Side-chain substitutions in an antibody Fv against a helix-turn-helix protein

The target is a helix-turn-helix protein from Eubacteriales, possibly a single domain of it, with the sequence: MSVMKVVYPRIRNLREDRDWTQQKVADLLFINRRTYSTYETGTHNMTPEVLVKLSAIYEVSVDYLLGLTDNTEPYPRGKK

The starting binder is an antibody Fv with these heavy and light variable domains: VH: QVQLQESGPGLVKPSETLSLTCTVSGFSISNYLWHWVRQAPGKGLEWLGVIAYDGQAKYNTPFTSRLTISVDTSKNQFSLKLSSVTAADTAVYYCARLNAFKNAHWGQGTLVTVSS VL: EIVLTQSPDFQSVTPKEKVTITCRASQSVSKALHWYQQKPDQSPKLLIKHASTLLSGIPSRFSGSGSGTDFTLTINSLEAEDAATYYCQQDYSALWTFGQGTKLEIK

Here is the predicted structure of the unmutated complex.
Amino acid sequence: MSVMKVVYPRIRNLREDRDWTQQKVADLLFINRRTYSTYETGTHNMTPEVLVKLSAIYEVSVDYLLGLTDNTEPYPRGKK
Amino acid sequence: QVQLQESGPGLVKPSETLSLTCTVSGFSISNYLWHWVRQAPGKGLEWLGVIAYDGQAKYNTPFTSRLTISVDTSKNQFSLKLSSVTAADTAVYYCARLNAFKNAHWGQGTLVTVSS
Amino acid sequence: EIVLTQSPDFQSVTPKEKVTITCRASQSVSKALHWYQQKPDQSPKLLIKHASTLLSGIPSRFSGSGSGTDFTLTINSLEAEDAATYYCQQDYSALWTFGQGTKLEIK
Repeated sequence: MSVMKVVYPRIRNLREDRDWTQQKVADLLFINRRTYSTYETGTHNMTPEVLVKLSAIYEVSVDYLLGLTDNTEPYPRGKK
Repeated sequence: QVQLQESGPGLVKPSETLSLTCTVSGFSISNYLWHWVRQAPGKGLEWLGVIAYDGQAKYNTPFTSRLTISVDTSKNQFSLKLSSVTAADTAVYYCARLNAFKNAHWGQGTLVTVSS
Repeated sequence: EIVLTQSPDFQSVTPKEKVTITCRASQSVSKALHWYQQKPDQSPKLLIKHASTLLSGIPSRFSGSGSGTDFTLTINSLEAEDAATYYCQQDYSALWTFGQGTKLEIK
């Protein structure tokens, strides 16, 4: 029994809203499609690096990807 | 407001390297994907490639051997180098943020002429 | 590579007429097909995203339709300011491509 599973509630909808394939998103992440599929099903957790890159691909905040907010706009990032 | 501005030499000699920089203001370059698109005089739009903040880029197939796109997050800039240019590379070069789901943002474009 | 072929390449039109421009993809792009307008000496401007969704600020005389391989941009009552070149563009794959363009001129 897993103790806790991180759920990524937005990433399938973000992809399907754009009519993108899992292969396209995997290509932009430079990972294989099977690995990406495990993120959508919740079988494996994303690394922080993948989360940040998905936020750039979809132009949404990491908080939005994790379901912590309904606000899609990324927060400003520091210059350094 | 997001603003993109291309800069670089307007004239490049054949066989040399075309080098352009796009300066981004209004948004952090790390939050988006960034594109280069060009347009030869009287011709259509040609997608060149895309880069993410981590330096990973994808290139249009005919350009994979000559094109390098790079990013400098500390300067909020991304750049293009196209090597071994010929007259066929004469074009207006645009930097762009091509997220059609939200809105597209384009620089004003800069003409680069390849001539002796 | 997904090739987008537009038709016609060029059309001379009278104001108030209906204009139809088509885009055919070499393989299905679902609805990941978008339309841009480019006026002389200007950067391209996104008109329609996701086959049929009009961007904010774009006049309602513009509309788009289609899915899969066949797409249409329609201007229901042409205005003089609509003289421009129109491009379809797909982002279905990680290699973005544009159609060759359709130039509209006013008679």

All structures here are modeled, and all effects on binding are estimates that no experiment has tested. Numbering runs sequentially along each chain. Binder residues are marked heavy or light, and all others belong to the target.

In the starting model, heavy Leu33, Tyr53 and Asp54 lie along the target helix carrying Val52, Lys53 and Ile57, while heavy Gln56 and Lys58 meet Phe30 in a nearby loop. Another loop presents Glu59, which forms a salt bridge with heavy Arg97 and a hydrogen bond with heavy Asn99. The light chain covers the target's Asp19 to Thr21 loop and the helical residues on either side. Each mutant is compared with the parent sequence, meaning the best design up to that point.

1. Light serine 30 to asparagine and light serine 93 to aspartate together move predicted binding sharply downward. In the parent, light Ser30 in CDR-L1 hydrogen bonds to Asp19, and the backbone of light Ser93 in CDR-L3 bonds to Lys24. The mutant cannot be placed reliably on the target, so its contacts offer no explanation and neither substitution can be singled out. Both are dropped.

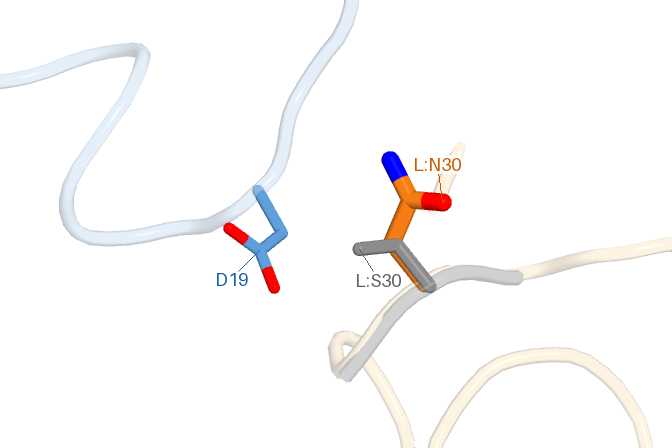
Light serine 30 to asparagine is overlaid on the parent's pose near target Asp19, with the old side chain gray, the new one orange and the target blue. These views use one predicted model apiece and draw its polar contacts as dashes; only those that persist from model to model count as bonds in the text.

2. Introduced into the parent sequence, heavy serine 30 to tryptophan and heavy asparagine 99 to arginine are predicted to impair binding severely. Heavy Ser30 in CDR-H1 only grazes Ala56, whereas heavy Asn99 in CDR-H3 bonds to Glu59. Either replacement might fit poorly, but the model finds no dependable arrangement of the complex from which to judge. The parent stands.

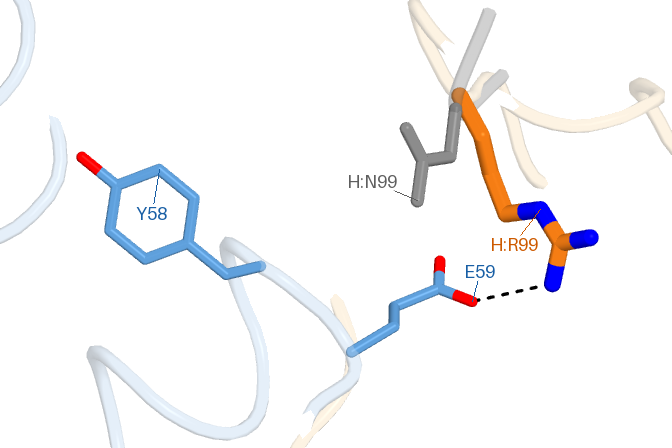
Heavy asparagine 99 to arginine is shown with target Tyr58 and Glu59.

3. For heavy lysine 58 to isoleucine, the prediction is, in short, far better. The lysine in CDR-H2 lies against Asp27 and Phe30, and the isoleucine lies against Leu28 and Phe30. A branched hydrocarbon probably suits this nonpolar patch because it covers the surface without drawing a charged group out of water. Elsewhere, heavy Tyr32 gains contact with Pro74, heavy Tyr53 reaches Ala56, and heavy Lys102 bonds to the Thr72 backbone. This mutant becomes the parent sequence.

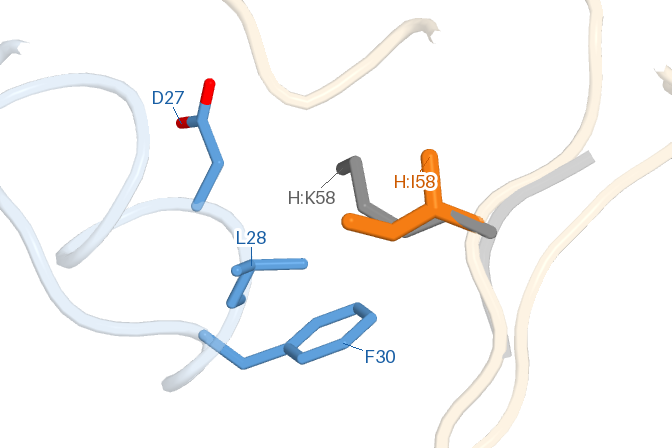
Heavy lysine 58 to isoleucine is shown with target Asp27, Leu28 and Phe30.

4. The heavy asparagine 99 to histidine mutant is predicted to bind about as well as its parent. Histidine can also donate a hydrogen bond, and it preserves both the bond and the packing with Glu59. Heavy Lys102 loses its packing against Glu59 and its bond to Thr72, at no evident cost. The substitution is not kept.

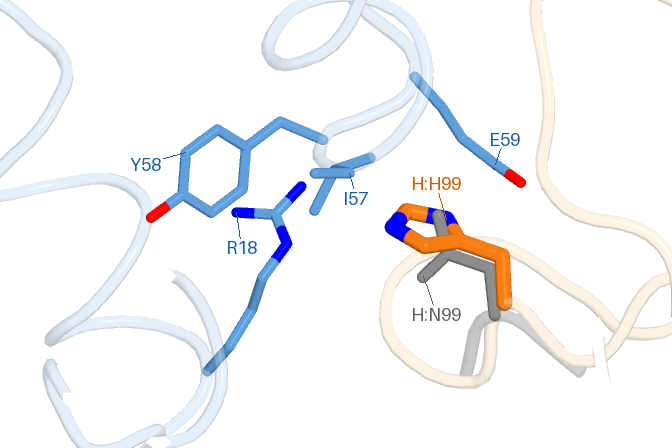
Heavy asparagine 99 to histidine is shown with target Arg18, Ile57, Tyr58 and Glu59.

5. After light serine 30 to tyrosine, modeled binding moves neither up nor down. The ring still rests against Asp19 but lacks the serine's hydrogen bond, while heavy Lys102 gains a salt bridge to Glu73. The lost bond may contribute little, or the gain may offset it. The parent is unchanged.

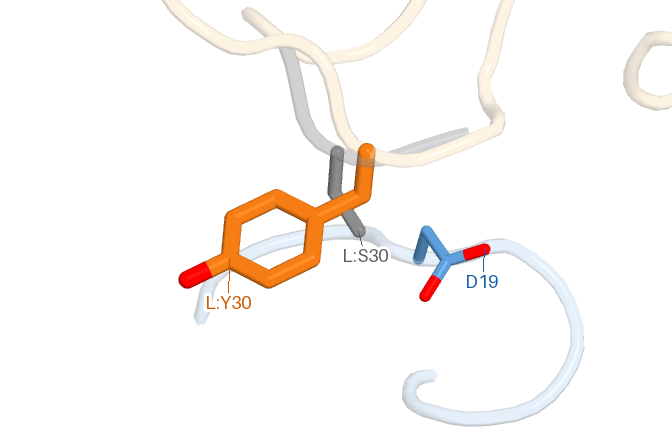
Light serine 30 to tyrosine is shown with target Asp19.

6. Changing heavy tyrosine 32 to asparagine does not appreciably alter predicted binding. The tyrosine in CDR-H1 contacts Glu59 and Pro74; the shorter amide gives up Pro74 but adds a hydrogen bond to Glu59. Heavy Asn31 loses its bond to the Tyr75 backbone, and heavy Lys102 pairs with Glu73. These exchanges appear to balance, and the tyrosine stays.

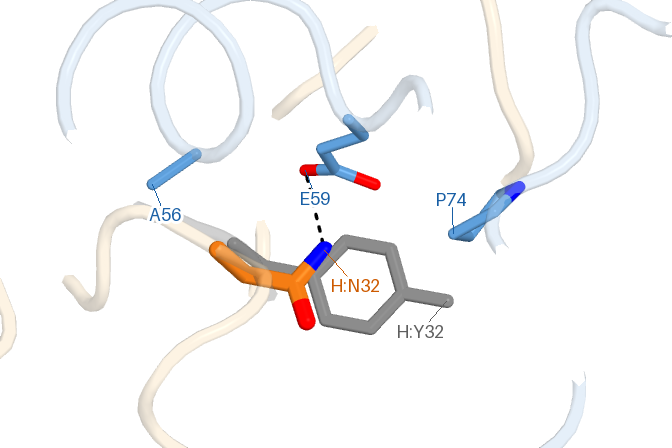
Heavy tyrosine 32 to asparagine is shown with target Ala56, Glu59 and Pro74.

7. In a word, the computed effect of heavy glutamine 56 to glutamate is neutral. Both side chains lie against Phe30, but the glutamine's hydrogen bond to Lys53 disappears and no salt bridge replaces it. Placing opposite charges near each other does not ensure that they pair. Heavy Lys102 again reaches Glu73, and the parent is retained.

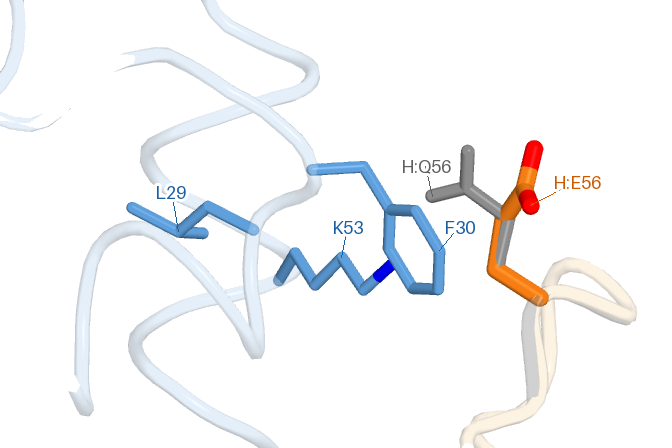
Heavy glutamine 56 to glutamate is shown with target Leu29, Phe30 and Lys53.

8. The heavy phenylalanine 101 to tyrosine mutant is expected to bind much as the parent does. This CDR-H3 ring shifts its contacts from Asp17 and Arg18 to Arg18 and Trp20, and adds a hydrogen bond to the Arg18 backbone. The bridge from heavy Lys102 to Glu73 also appears. New polar bonds may only repay the cost of displacing water, and the mutant is set aside.

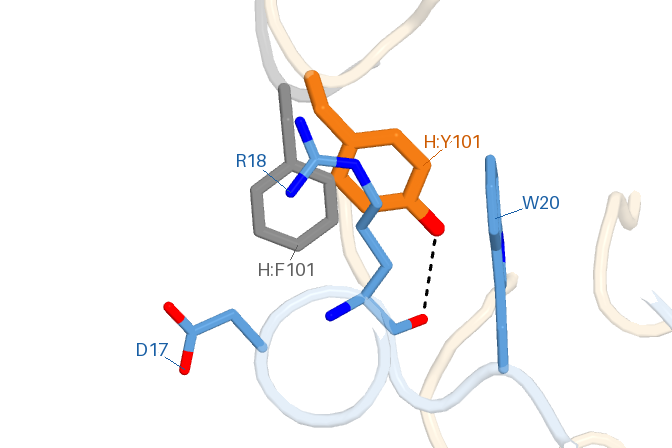
Heavy phenylalanine 101 to tyrosine is shown with target Asp17, Arg18 and Trp20.

9. With heavy tyrosine 53 to histidine and heavy asparagine 99 to tyrosine, predicted binding moves upward. Heavy His53 in CDR-H2 keeps Val52 and Lys53 but releases Ala56, and heavy Tyr99 gives up Glu59 without finding a lasting partner. Heavy Ala52 now meets Lys53, while heavy Lys102 trades packing against Glu59 for the Glu73 salt bridge. That bridge also occurs in neutral mutants, so the contacts do not readily explain the gain, and neither substitution can take sole credit. Both enter the parent sequence.

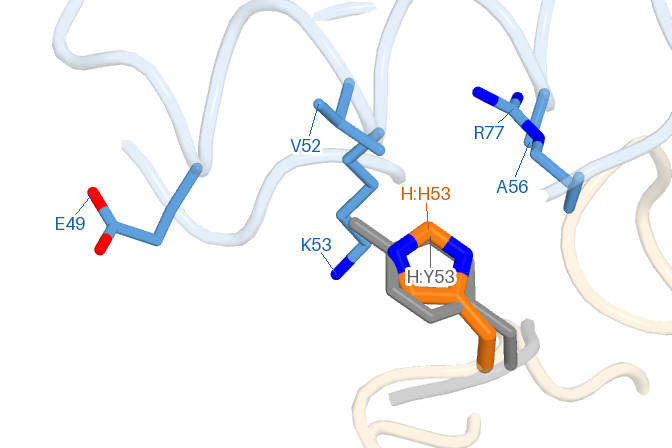
Heavy tyrosine 53 to histidine is shown with target Glu49, Val52, Lys53, Ala56 and Arg77.

10. Placed in this parent, heavy alanine 100 to serine and light serine 30 to glycine leave modeled binding essentially unaltered. Heavy Ala100 touches Trp20 and Glu59 and bonds to Arg18 through its backbone; its replacement contacts only Glu59, adding a hydrogen bond there. Light Gly30 scarcely reaches Asp19, and light His50 now touches that aspartate without bonding to it. Hydrogen bonds to Asp19 again seem negotiable. Neither substitution is kept.

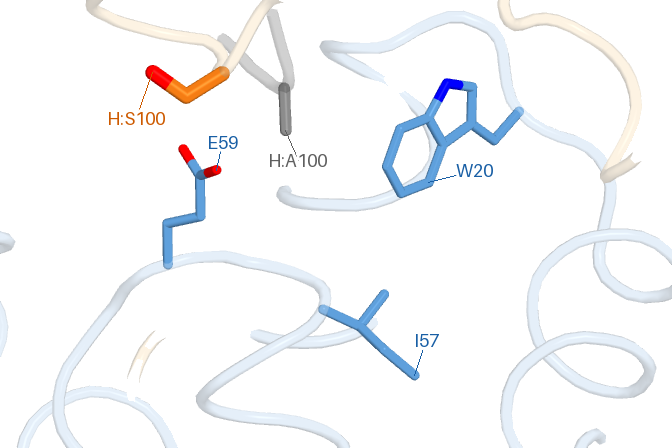
Heavy alanine 100 to serine is shown with target Trp20, Ile57 and Glu59.

11. For heavy arginine 97 to aspartate with light aspartate 91 to serine, the computed verdict is far worse. In the parent, heavy Arg97 in CDR-H3 pairs with Glu59, while light Asp91 in CDR-L3 rests against Trp20 and bonds through its backbone to Trp20 and Lys24. The mutant has no trustworthy docked structure. Repulsion between the new aspartate and Glu59 is a plausible cause, although the light-chain change may contribute. The parent stands.

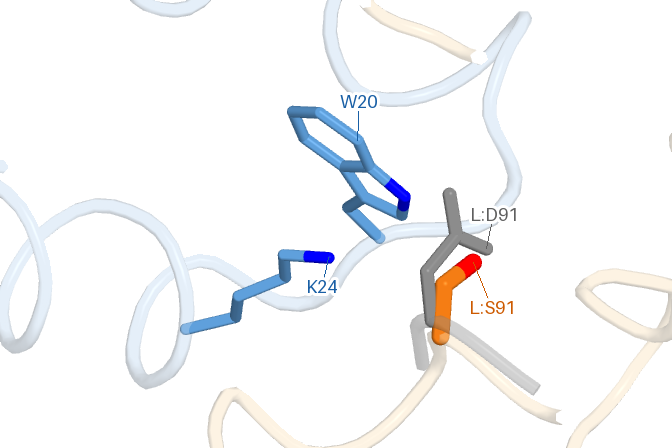
Light aspartate 91 to serine is overlaid on the parent's pose with target Trp20 and Lys24.

12. The mutant combining heavy asparagine 31 to aspartate and light lysine 31 to arginine is predicted to bind about as well as the parent. Heavy Asn31 touches Pro74 and Arg77 and hydrogen bonds to Arg77 and the Tyr75 backbone. Aspartate replaces these contacts with a salt bridge to Arg77, and heavy Ser30, Tyr32 and Lys102 also lose contacts along that loop. The charge pair may compensate for the losses. Light residue 31 only brushes Asp19 in either form. The pair is not carried forward.

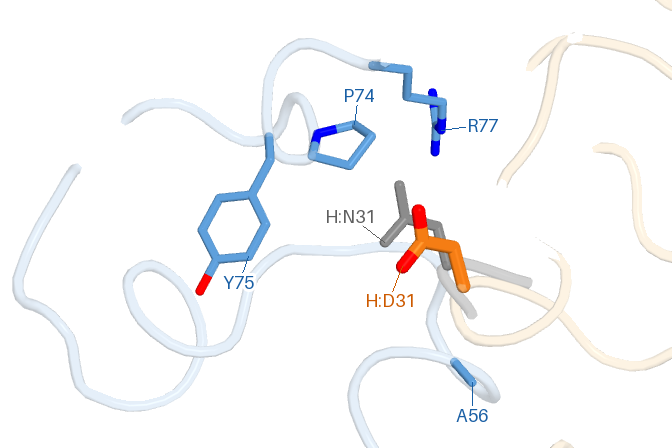
Heavy asparagine 31 to aspartate is shown with target Ala56, Pro74, Tyr75 and Arg77.

13. Following light aspartate 91 to tyrosine and light tyrosine 92 to leucine, modeled binding falls steeply. The original residues hold CDR-L3 against Trp20, Thr21 and Lys24, partly through backbone hydrogen bonds that depend on the loop's shape. The substitutions may disturb that shape, but the mutant's placement is too uncertain to show this or to separate their effects. Both are discarded.

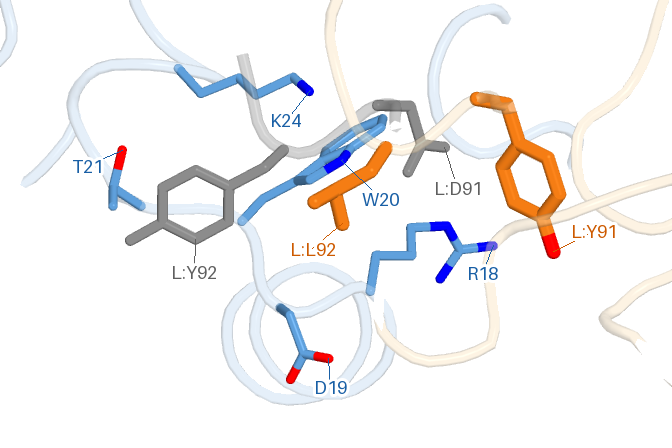
Light aspartate 91 to tyrosine and light tyrosine 92 to leucine are shown with target Arg18, Asp19, Trp20, Thr21 and Lys24.

14. Converting heavy phenylalanine 101 to glycine makes little difference to predicted binding. The ring's contacts with Asp17 and Arg18 give way to glancing approaches to Arg18 and Glu59, and heavy Lys102 settles against Glu59. Since tyrosine is also neutral here, this side chain probably contributes little despite its place in the interface. The parent keeps phenylalanine.

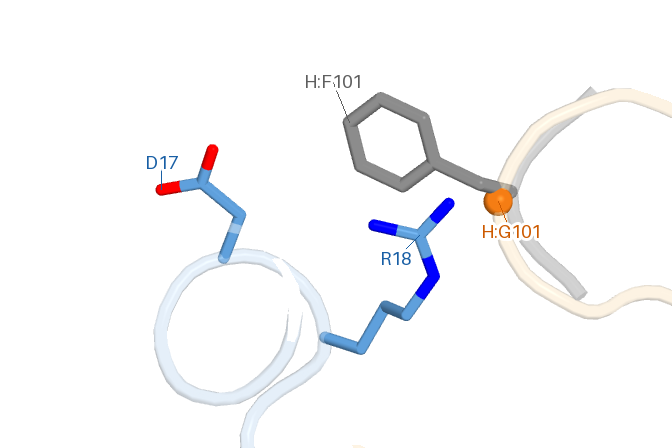
Heavy phenylalanine 101 to glycine is shown with target Asp17 and Arg18.

15. Heavy arginine 97 to tyrosine is, by the model's estimate, much worse. The salt bridge to Glu59 is lost, and the uncharged ring hardly meets that residue. Heavy Ser30 also loses its packing against Arg77, and heavy Asn31 its contacts with Pro74 and Tyr75. This single substitution isolates the arginine and suggests, consistently with mutant 11, that its charge pair anchors the heavy chain. Arginine is retained.

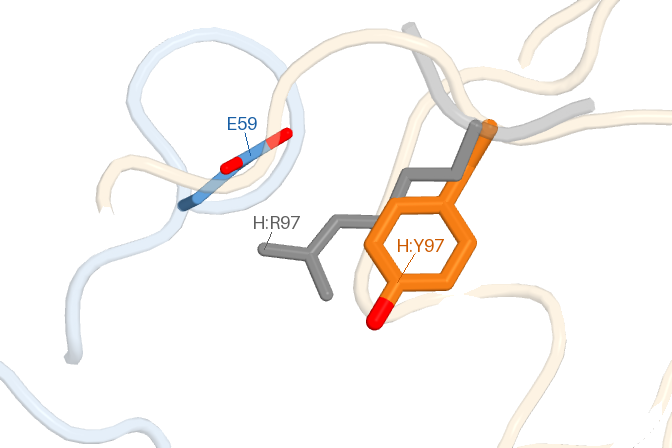
Heavy arginine 97 to tyrosine is shown with target Glu59.

16. The mutant carrying light histidine 50 to lysine and light tyrosine 92 to glutamate is expected to bind about as well as the parent. Light Lys50 in CDR-L2 keeps the bond to the Asp17 backbone but loses Arg18 and Asp19, while light Glu92 still touches Thr21. Heavy Phe101 shifts from Asp17 toward Glu59, Val60 and Thr72, heavy Ala52 leaves Lys53, and heavy Lys102 loses its bond to the Glu59 backbone. Light position 92 apparently needs no aromatic ring. The parent is unchanged.

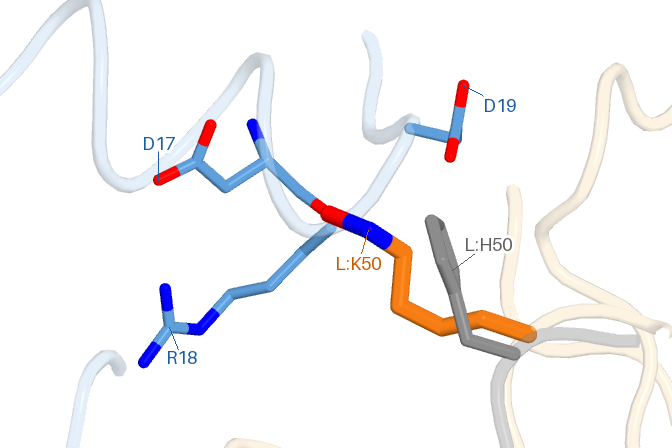
Light histidine 50 to lysine is shown with target Asp17, Arg18 and Asp19.

17. Swapped into the parent sequence, heavy lysine 102 to tyrosine leaves computed binding about the same. The lysine in CDR-H3 bonds to the backbones of Glu59 and Thr72 and pairs with Glu73, whereas tyrosine merely skims the neighborhood. The lysine's bonds may be worth little once the cost of immobilizing a flexible side chain is paid. The substitution is not adopted.

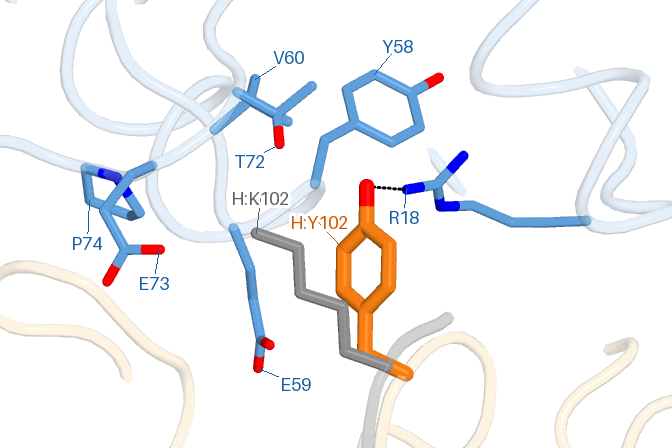
Heavy lysine 102 to tyrosine is shown with target Arg18, Tyr58, Glu59, Val60, Thr72, Glu73 and Pro74.

18. For heavy leucine 33 to threonine with heavy alanine 57 to serine, the prediction in a word is worse. Heavy Leu33 in CDR-H1 spans Leu28 and Ile57, but the smaller, more polar threonine reaches only Ile57. Heavy residue 57 remains at the fringe of Phe30. Heavy Ser30 loses Arg77, although heavy Tyr99 gains a bond to the Tyr58 backbone and heavy Lys102 packs against Glu59. Reduced nonpolar coverage is a likely cause, but the substitutions are not tested separately. Neither is kept.

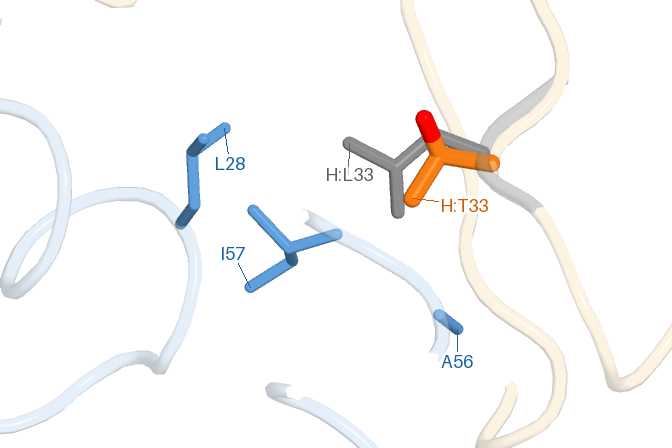
Heavy leucine 33 to threonine is shown with target Leu28, Ala56 and Ile57.

The best design in the series is mutant 9, which differs from the start by heavy tyrosine 53 to histidine, heavy lysine 58 to isoleucine and heavy asparagine 99 to tyrosine. Its predicted binding is far better than that of the starting design, and its interface is modeled with confidence.

Its sequences are: VH: QVQLQESGPGLVKPSETLSLTCTVSGFSISNYLWHWVRQAPGKGLEWLGVIAHDGQAIYNTPFTSRLTISVDTSKNQFSLKLSSVTAADTAVYYCARLYAFKNAHWGQGTLVTVSS VL: EIVLTQSPDFQSVTPKEKVTITCRASQSVSKALHWYQQKPDQSPKLLIKHASTLLSGIPSRFSGSGSGTDFTLTINSLEAEDAATYYCQQDYSALWTFGQGTKLEIK

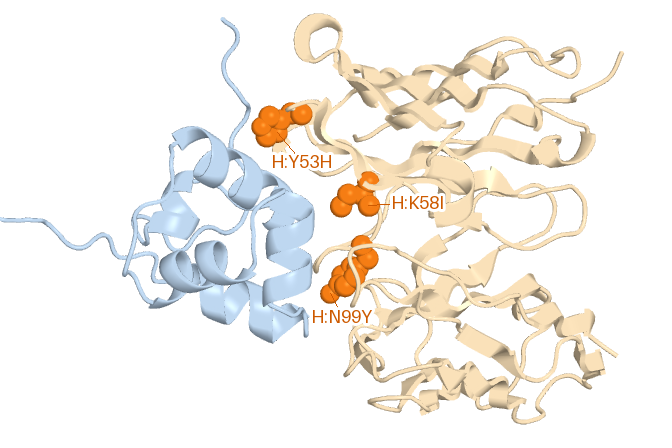
The final complex is shown with the target pale blue, the binder pale orange and the side chains that differ from the start as orange spheres.

Against this target, the predictions most clearly favor arginine at heavy 97, paired with Glu59, and a nonpolar side chain such as isoleucine at heavy 58, covering Leu28 and Phe30. Evidence from paired substitutions also favors leucine at heavy 33, spanning Leu28 and Ile57, and histidine at heavy 53 together with tyrosine at heavy 99. Light Asp91 is prudently left beside Trp20 and Lys24, since both mutants that change it fare badly, though each carries a second substitution.

Heavy positions 31, 32, 56, 100, 101 and 102 and light position 50 accept the replacements tried with little predicted effect, so adding polar bonds there offers no assured gain. The predictions argue against removing or reversing the positive charge at heavy 97, placing charged or small polar side chains over the Leu28 patch, and making changes likely to reshape CDR-L3 where its backbone meets the target.